Nanobody design against a Na+-translocating membrane potential-generating system MpsC domain-containing protein

Target sequence: MAEPQADAQLVSVTSVIANLVVRVTRDATGRGPTQARAYLNGDLVTVVMQDTLTKGEHTLVDFDRKELVLGTRRAFQEAMGPALIAGVEEATGRTVVAFLSSNSVDPDYSVESFILAPQKAALLV

Starting nanobody, numbered sequentially like the target: QVQLVESGGALVQPGGSLRLSCAASGFTVNSYFIRWYRQAPGKEREWVAGMFSILGSTSYEDSVKGRFTISRDDARNTVYLQMNSLKPEDTAVYYCNVIRFRSYWGQGTQVTVSS

This is the structural model for those sequences.
Amino acid sequence: MAEPQADAQLVSVTSVIANLVVRVTRDATGRGPTQARAYLNGDLVTVVMQDTLTKGEHTLVDFDRKELVLGTRRAFQEAMGPALIAGVEEATGRTVVAFLSSNSVDPDYSVESFILAPQKAALLV
Amino acid sequence: QVQLVESGGALVQPGGSLRLSCAASGFTVNSYFIRWYRQAPGKEREWVAGMFSILGSTSYEDSVKGRFTISRDDARNTVYLQMNSLKPEDTAVYYCNVIRFRSYWGQGTQVTVSS
């Protein structure tokens, strides 16, 4: 299969991915981040989001129950996985072999990472 | 009860047109990602077209660009694939795929392009 290549839209691939992750996060949790940036470097796609916690989640953090917030965030990220993986694969034209998520509540950051299969090798031994 | 049902597959002559439909029940097709795939006999299933519903953006496999158009009708909860200028190489079973929190597949509809 020929490797897909975005012509004039190479710069916009990371914008497509960031928009995807923002929209899916908003739909899953009820609130999207105020800032999101996507990076594509080699076989790694990373999306860093800031200010992702809902008002209810802030209440739980203030009530010293951040472990519940972290637990529910992991569950939401699992639920978002199929859509995020499909969208990243279509935007890059490459296969995602792993989807990894990390969260911090203070400071409020969430990171979605996608490991892409290495681009087609000429010979495999 | 989530269900996707494709229809509209037929036998057509080269150069002809078909519109495939994929009707959803149990969820809305304004989900995150809508795709069409096809599988010819003895071949692997291959991606044909996709739509990211948030921005309405679409993408197509190179061999169908300019001939196929993916679209949706939210009022009818249905996804379409308009196929024009059909070629024998387009012969395949066509599958609809809708993704939100899970990936849902239809049963497929047969398209045969033959003179």
């Amino acid at each position: 299969m020929a490797e897909p290549q975005a012509d004039a839209q190479l710069v916009s691939v990371t914008s497509v991915i960031a928009n995807l992750v923002v929209r899916v996060t908003r739909d899953a949790t009820g609130r999207g981040p105020t800032q999101a940036r996507a990076y594509l470097n080699g076989d790694l796609v990373t999306v860093v989001m800031q200010d992702t916690l809902t008002k209810g989640e802030h209440t739980l953090v203030d009530f010293d129950r951040k472990e519940l917030v972290l637990g529910t965030r992991r569950a939401f990220q699992e639920a978002m996985g199929p859509a995020l993986i499909a969208g990243v694969e279509e935007a890059t034209g490459r296969t995602v072999v792993a989807f990894l998520s990390s969260n911090s509540v203070d400071p409020d950051y969430s990171v979605e990472s996608f490991i892409l299969a290495p681009q087609k090798a000429a010979l495999l031994v | 009860q989530v269900q996707l049902v494709e229809s509209g597959g037929a036998l057509v002559q080269p150069g002809g047109s078909l519109r495939l439909s994929c009707a959803a029940s149990g969820f809305t097709v304004n989900s995150y990602f809508i795709r069409w795939y096809r599988q010819a006999p003895g071949k692997e299933r291959e991606w044909v077209a996709g739509m990211f519903s948030i921005l309405g953006s679409t993408s197509y496999e190179d061999s169908v660009k300019g001939r196929f158009t993916i679209s949706r009708d939210d009022a009818r909860n249905t996804v379409y694939l308009q196929m024009n200028s059909l070629k024998p190489e387009d012969t395949a079973v066509y599958y609809c795929n809708v993704i939100r929190f899970r990936s849902y597949w239809g049963q497929g509809t047969q398209v045969t392009v033959s003179s």

Every structure and binding outcome described here was predicted by computation, and nothing was measured experimentally.

1. Ser103Asp, in the nanobody's CDR3, was predicted to be advantageous. Neither side chain made a lasting contact with the target, but the nanobody settled into a different position. In CDR2, Phe52 gained the target's Gly87 and Glu90, and Ile54 gained its Leu20. Meanwhile the nanobody's Phe33, Trp47 and Ile99 lost packing against the target's Gly87, Glu90 and Ala83, respectively. The benefit was presumably indirect, and this became the best design so far.

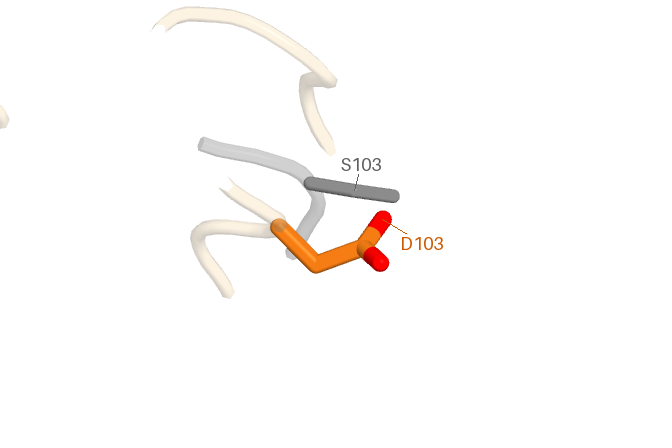
Ser103Asp, with the old side chain in gray and the new in orange; target residues, blue in these close-ups, are too distant to appear here. Throughout, dashed lines are the polar contacts of just the one model drawn; only those that persist from model to model count as bonds in the text.

2. Tyr32Phe, in CDR1, was predicted to be tolerated, with no real change in binding. The tyrosine had rested against the target's Asp27 and Ala83 and hydrogen-bonded to Asp27. Phenylalanine kept the packing without the bond, suggesting that the ring mattered more than its hydroxyl. Tyr32 was retained.

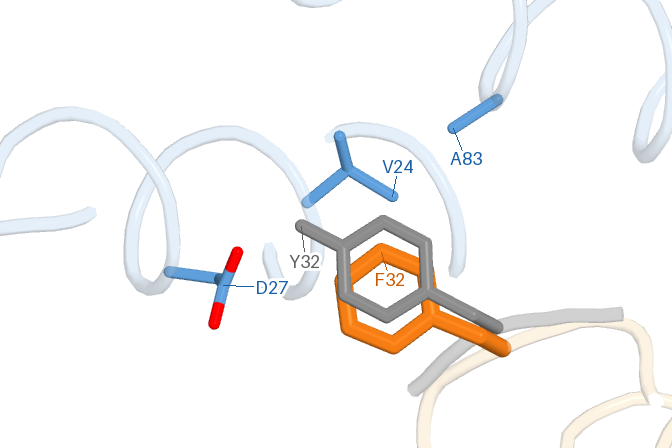
Tyr32Phe beside the target's Val24, Asp27 and Ala83.

3. Tyr32Trp was predicted to weaken binding. The complex could no longer be modelled reliably, so there were no new contacts to compare with the tyrosine's. Since phenylalanine had been accepted, losing the hydroxyl was an unlikely explanation. More probably, the space by the target's Asp27 and Ala83 suited a six-membered ring better than the bulkier indole.

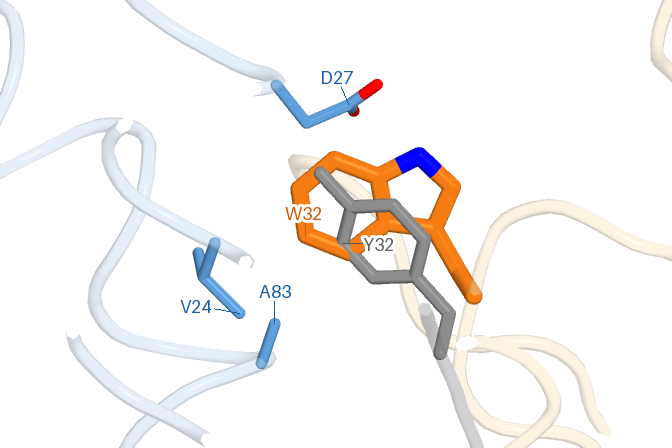
Tyr32Trp with the target's Val24, Asp27 and Ala83.

4. Phe33Ile + Arg100Pro + Phe101Leu was predicted to be severely damaging, and left the binding mode uncertain. Phe33, in CDR1, had only grazed the target's Ala86 and Glu90. In CDR3, Arg100 had formed a salt bridge with the target's Asp27 and a main-chain hydrogen bond with its Ala83, while Phe101 had lain against its Ala28 and Ala79. Proline removes the charge and constrains the backbone, and leucine offers no flat ring, but the blame could not be divided among the replacements.

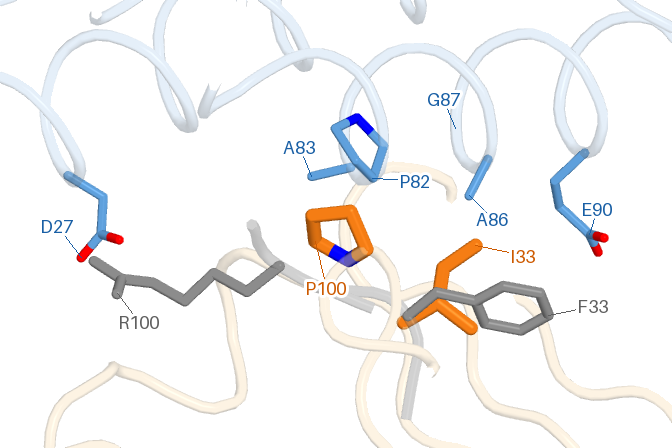
Arg100Pro and Phe33Ile, overlaid on the earlier pose, with target residues including Asp27, Ala83, Ala86 and Glu90.

5. Phe101Met on its own was predicted to weaken binding greatly. No dependable model of the complex emerged. Methionine is hydrophobic too, so hydrophobicity alone seemed insufficient here. Small side chains like the target's Ala28 and Ala79 leave a shallow surface that a rigid aromatic ring probably covers better than a flexible chain.

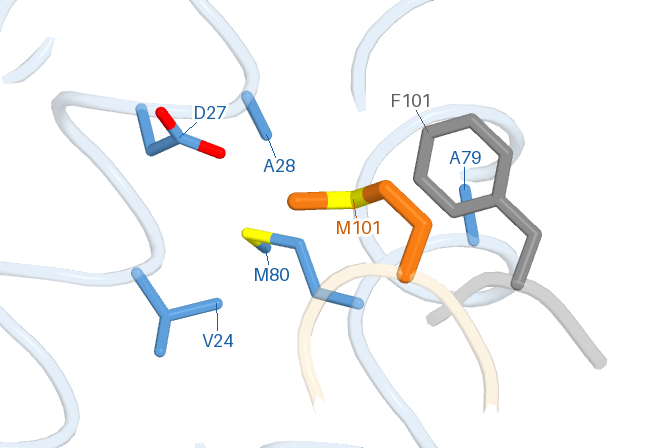
Phe101Met near the target's Val24, Asp27, Ala28, Ala79 and Met80.

6. The CDR2 pair Ile54Ala + Leu55Met was predicted to be damaging. Ile54 had touched the target's Asn19, Leu20 and Arg23, whereas alanine reached only Arg23. Leu55 had spanned the target's Val16, Gly87, Glu90 and Ala91, and methionine kept only Val16. The nanobody also moved, bringing its Ser31 against the target's Arg23 and its Phe33 against Gly87, but costing Phe52 its Gly87 contact and Ser57 its hydrogen bond to Glu90. The loop's thinner coverage of the target plausibly explained the loss.

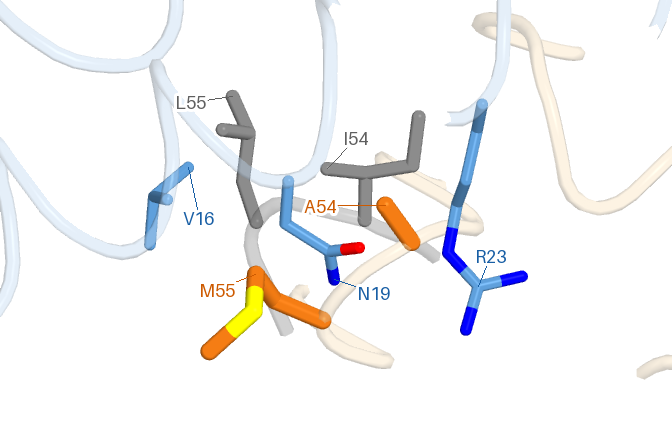
Leu55Met and Ile54Ala, with the old binder overlaid on the new pose, near the target's Val16, Asn19 and Arg23.

7. Binding was also predicted to weaken with Ile54Tyr. The nanobody could not be placed with any certainty. Isoleucine's site against the target's Asn19, Leu20 and Arg23 may have been ill-shaped for a long, rigid aromatic side chain.

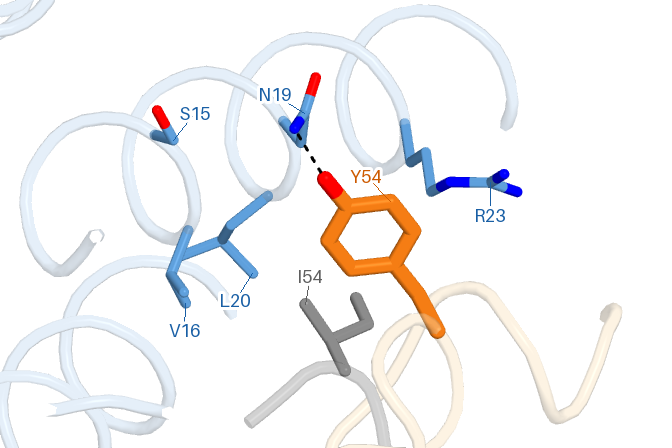
Ile54Tyr among the target's Ser15, Val16, Asn19, Leu20 and Arg23.

8. Phe27His + Ile54Trp + Arg100Asp was predicted to be highly damaging, and again gave no trustworthy arrangement. The nanobody's Phe27, in CDR1, had made no persistent target contact. Tryptophan put a still larger ring at position 54, and aspartate put a negative charge where Arg100 had paired with the target's Asp27. Crowding and charge repulsion were both plausible, though neither was isolated.

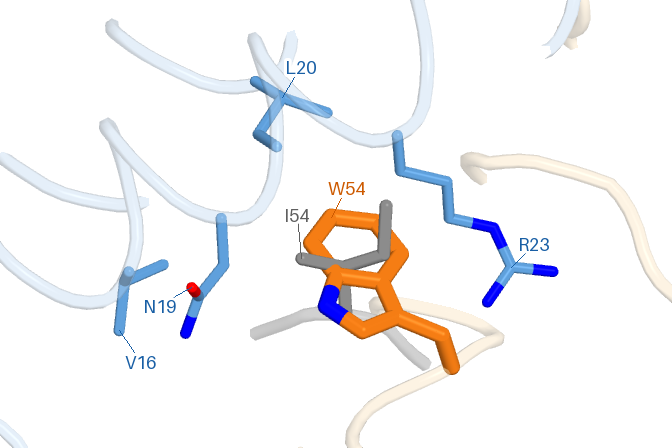
Ile54Trp with the target's Val16, Asn19, Leu20 and Arg23.

9. A large weakening of binding was predicted for Ile54Val + Phe101Ala + Arg102Ser. The modelled complex was too uncertain to interpret. Valine shortened the side chain facing the target's Leu20 and Arg23, and alanine removed the ring over its Ala28 and Ala79, while CDR3's Arg102 had no stable contact to lose. Given design 5, losing the ring might have been enough. The best design so far remained design 1.

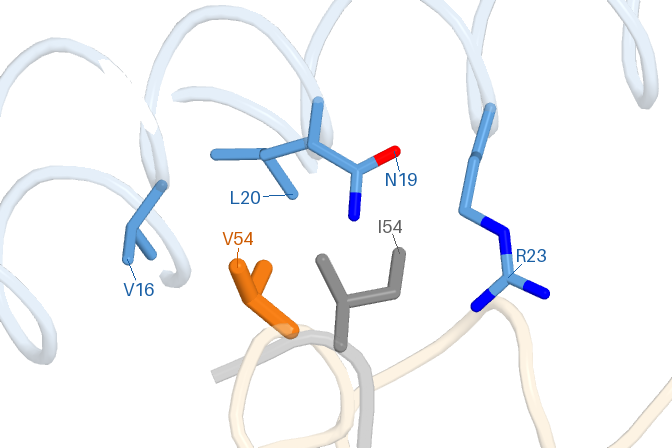
Ile54Val, overlaid on the earlier pose, by the target's Val16, Asn19, Leu20 and Arg23.

10. Ile54Leu + Ser57Thr + Phe101Trp was predicted to strengthen binding greatly. Trp101 kept the target's Ala28 and Ala79 and extended to its Val24 and Met80, covering more of the hydrophobic surface between the helices. In CDR2, Leu54 held the target's Leu20 and Arg23 but released Asn19, and Thr57 preserved the hydrogen bond to its Glu90, though not the serine's packing. The larger ring was the most visible gain, but its share could not be separated from the others. All three were carried forward in the new best design so far.

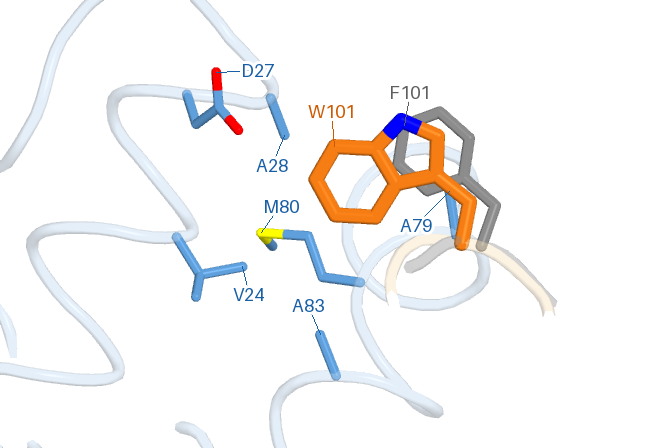
Phe101Trp with the target's Val24, Asp27, Ala28, Ala79, Met80 and Ala83.

11. Ser53Thr + Thr58Leu, both in CDR2, was predicted to be damaging. Neither position was in steady contact with the target before or after. Nearby, however, Phe52 lost the target's Gly87 and Leu55 lost its Val16 and Glu90, while the nanobody's Phe33 gained Ala86 and Gly87. The replacements may have altered how the loop was presented, and they were not kept.

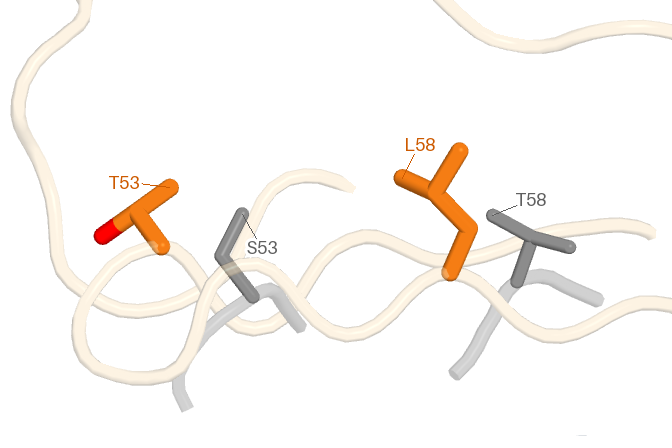
Thr58Leu and Ser53Thr, with no target residue near enough to be drawn.

12. Ile34Asn + Phe52Ser was predicted to be advantageous. Position 34, in CDR1, stayed off the target. Phe52 had lain against the target's Leu20, Gly87 and Glu90, whereas serine merely brushed Glu90. The nanobody's Phe33 gained the target's Ala86 and Gly87, and Ser53 gained a hydrogen bond to its Arg23 involving the backbone. Against that, Leu55 left the target's Val16 and Ala91, and Arg100 lost its salt bridge to Asp27. Removing the ring may have let its neighbors seat better, but the contacts did not clearly explain the net gain. Both replacements entered the best design so far.

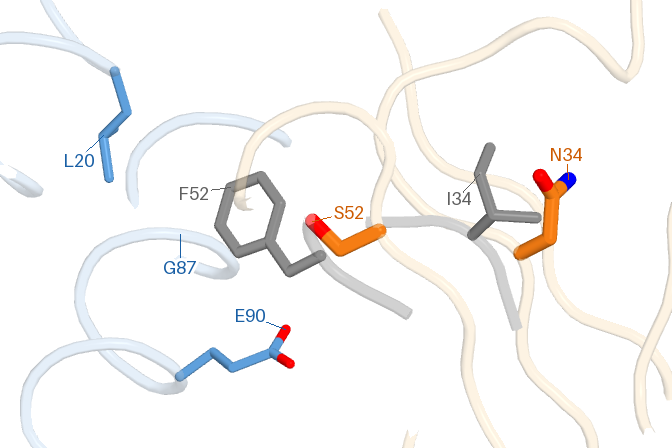
Phe52Ser and Ile34Asn, with the target's Leu20, Gly87 and Glu90.

13. Leu55Ala + Trp101Phe + Arg102Lys was predicted to weaken binding severely, leaving no reliable placement. Leu55 had been leaning on the target's Leu20 and Glu90, and Trp101 on its Val24, Asp27, Ala28 and Met80, while Arg102 had scarcely reached its Pro82. Shrinking hydrophobic side chains in CDR2 and CDR3 at once was the likely cause.

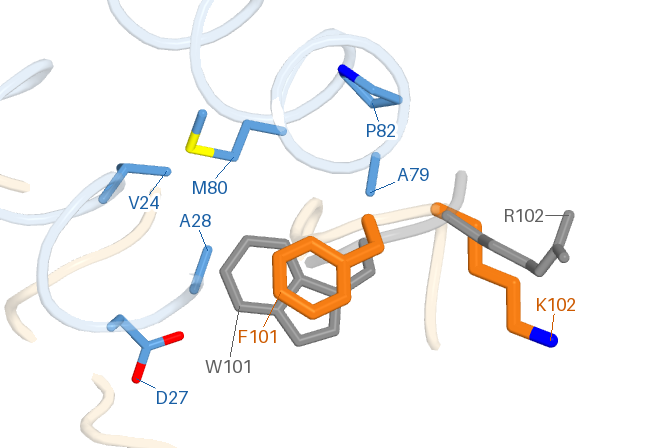
Trp101Phe and Arg102Lys near the target's Val24, Asp27, Ala28, Ala79, Met80 and Pro82.

14. Ser53Thr, this time alone, was predicted to be tolerated, leaving binding about the same. The backbone hydrogen bond with the target's Arg23 survived. This cast suspicion on Thr58Leu in design 11, although the surrounding loop had since changed. Ser53 stayed.

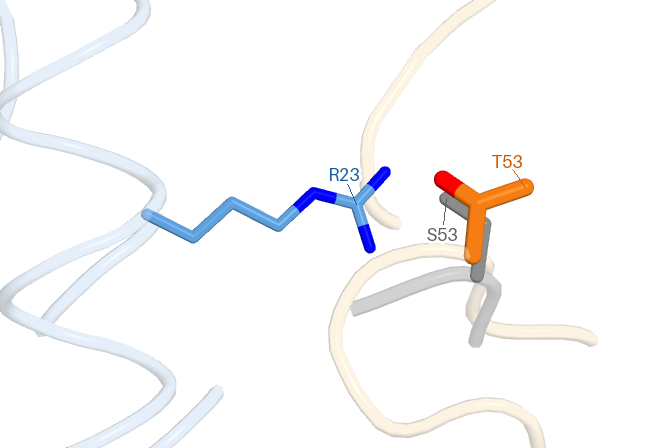
Ser53Thr next to the target's Arg23.

15. Phe33Tyr + Leu54Phe + Thr57Val was predicted to be strongly damaging. Tyr33 kept the target's Ala86 and Gly87, added packing against its Glu90, and hydrogen-bonded to both Glu90 and the Gly87 backbone. Phe54 met the same target residues as leucine: Leu20, Arg23 and Val24. Val57, lacking a hydroxyl, lost the hydrogen bond to Glu90. Whatever the tyrosine's new bonds were worth, they did not rescue the combination.

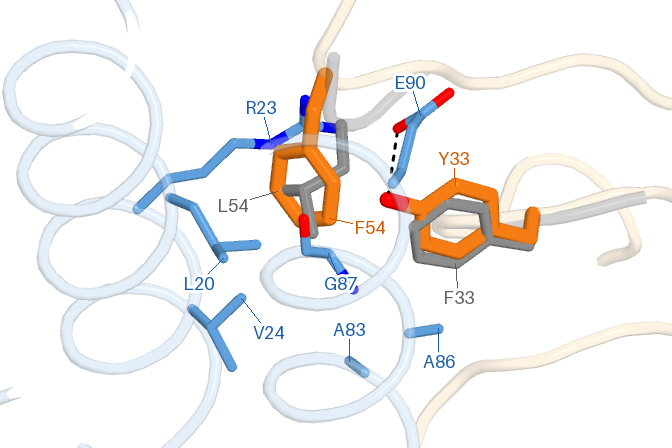
Leu54Phe and Phe33Tyr with the target's Leu20, Arg23, Val24, Ala83, Ala86, Gly87 and Glu90.

16. Weaker binding was predicted for Thr57Ser + Arg100Lys + Trp101Phe. Ser57 only skimmed the target's Glu90, without threonine's hydrogen bond. Lys100, like the arginine, stayed at the fringe of the target's Ala79, Pro82 and Ala83. Phe101 kept the target's Asp27, Ala28 and Met80 and picked up Ala79 but lost Val24, and the nanobody's Phe33 gained Ala83. The result fitted a preference for Thr57, Trp101 or both.

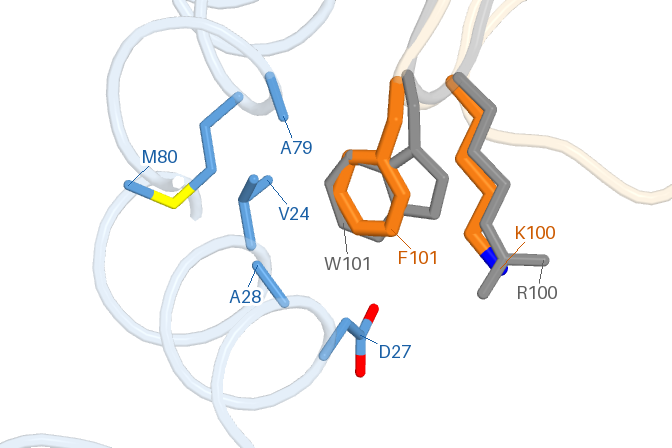
Trp101Phe and Arg100Lys by the target's Val24, Asp27, Ala28, Ala79 and Met80.

17. Leu54Phe alone was predicted to weaken binding greatly. The ring still touched the target's Leu20, Arg23 and Val24, and the nanobody's Phe33 gained Ala83, but Ser53 lost its backbone hydrogen bond with Arg23. As tyrosine had suggested, an aromatic ring seemed to fit poorly here, perhaps nudging the loop out of place. This replacement could by itself have accounted for the outcome of design 15.

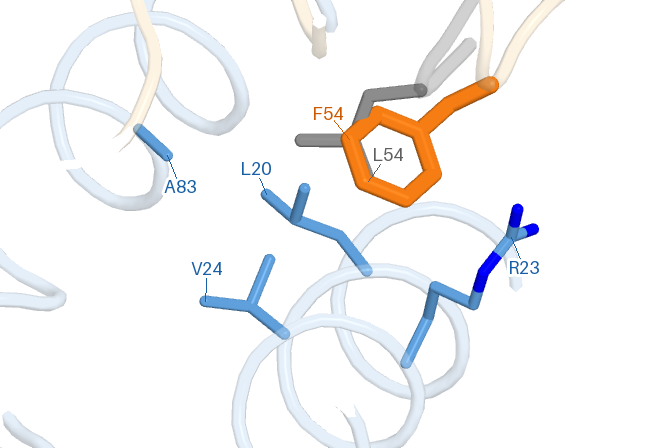
Leu54Phe against the target's Leu20, Arg23, Val24 and Ala83.

18. Ser59His, in CDR2, was predicted to be damaging. Serine had made only glancing contact with the target's Glu90, and histidine formed a hydrogen bond to it. The contacts therefore did not explain the loss, and Ser59 was kept.

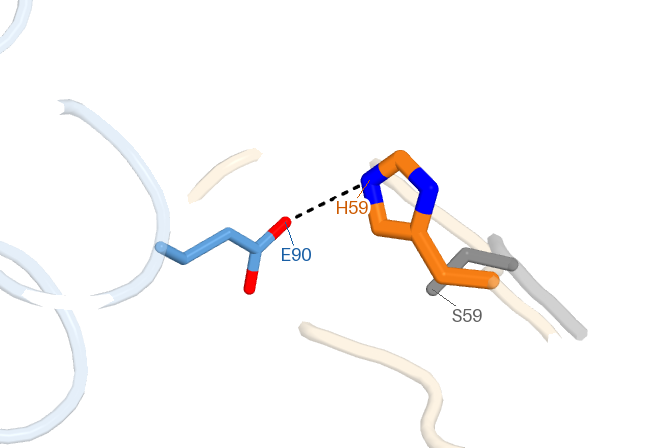
Ser59His beside the target's Glu90.

The best design overall was design 12, carrying Ile34Asn + Phe52Ser + Ile54Leu + Ser57Thr + Phe101Trp + Ser103Asp. It had a confidently modelled interface and was predicted to bind far more strongly than the starting nanobody.

Final sequence: QVQLVESGGALVQPGGSLRLSCAASGFTVNSYFNRWYRQAPGKEREWVAGMSSLLGTTSYEDSVKGRFTISRDDARNTVYLQMNSLKPEDTAVYYCNVIRWRDYWGQGTQVTVSS

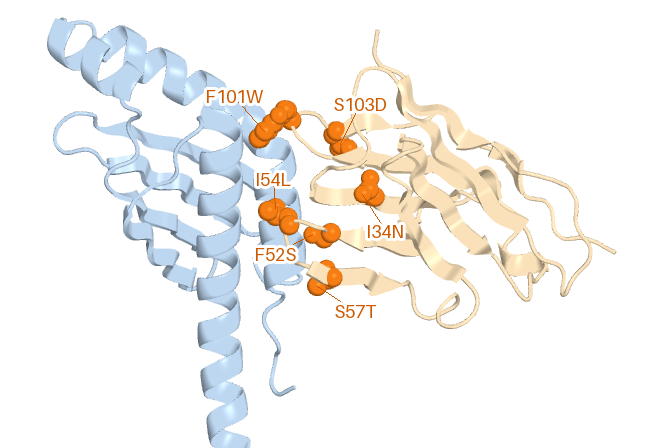
The final complex, with the target in pale blue, the nanobody in pale orange and side chains that differ from the start as orange spheres.

The predictions favored a binder that covered the target's largely hydrophobic helical face with side chains of the right shape. Position 101 needed an aromatic ring, with tryptophan over the target's Val24, Asp27, Ala28 and Met80 in the best design. Position 54 suited a branched aliphatic residue such as leucine against the target's Leu20, Arg23 and Val24, with the nanobody's Leu55 alongside. Position 32 accepted tyrosine or phenylalanine by the target's Asp27 and Ala83. The nanobody's Phe33 covered the target's Ala86 and Gly87, and its Ile99 met Pro82. Among the polar contacts, the favored design had Thr57 hydrogen-bonded to the target's Glu90 and a backbone bond between Ser53 and its Arg23. Asp103 helped without steady contact, and Ser52 and Asn34 helped as a pair.

The predictions argued against aromatics at position 54, tryptophan at 32, histidine at 59 and giving up the ring at 101. Combinations that trimmed position 54 or 55 to alanine also fared poorly. An extra hydrogen bond to the target's Glu90 did not by itself signal a better design.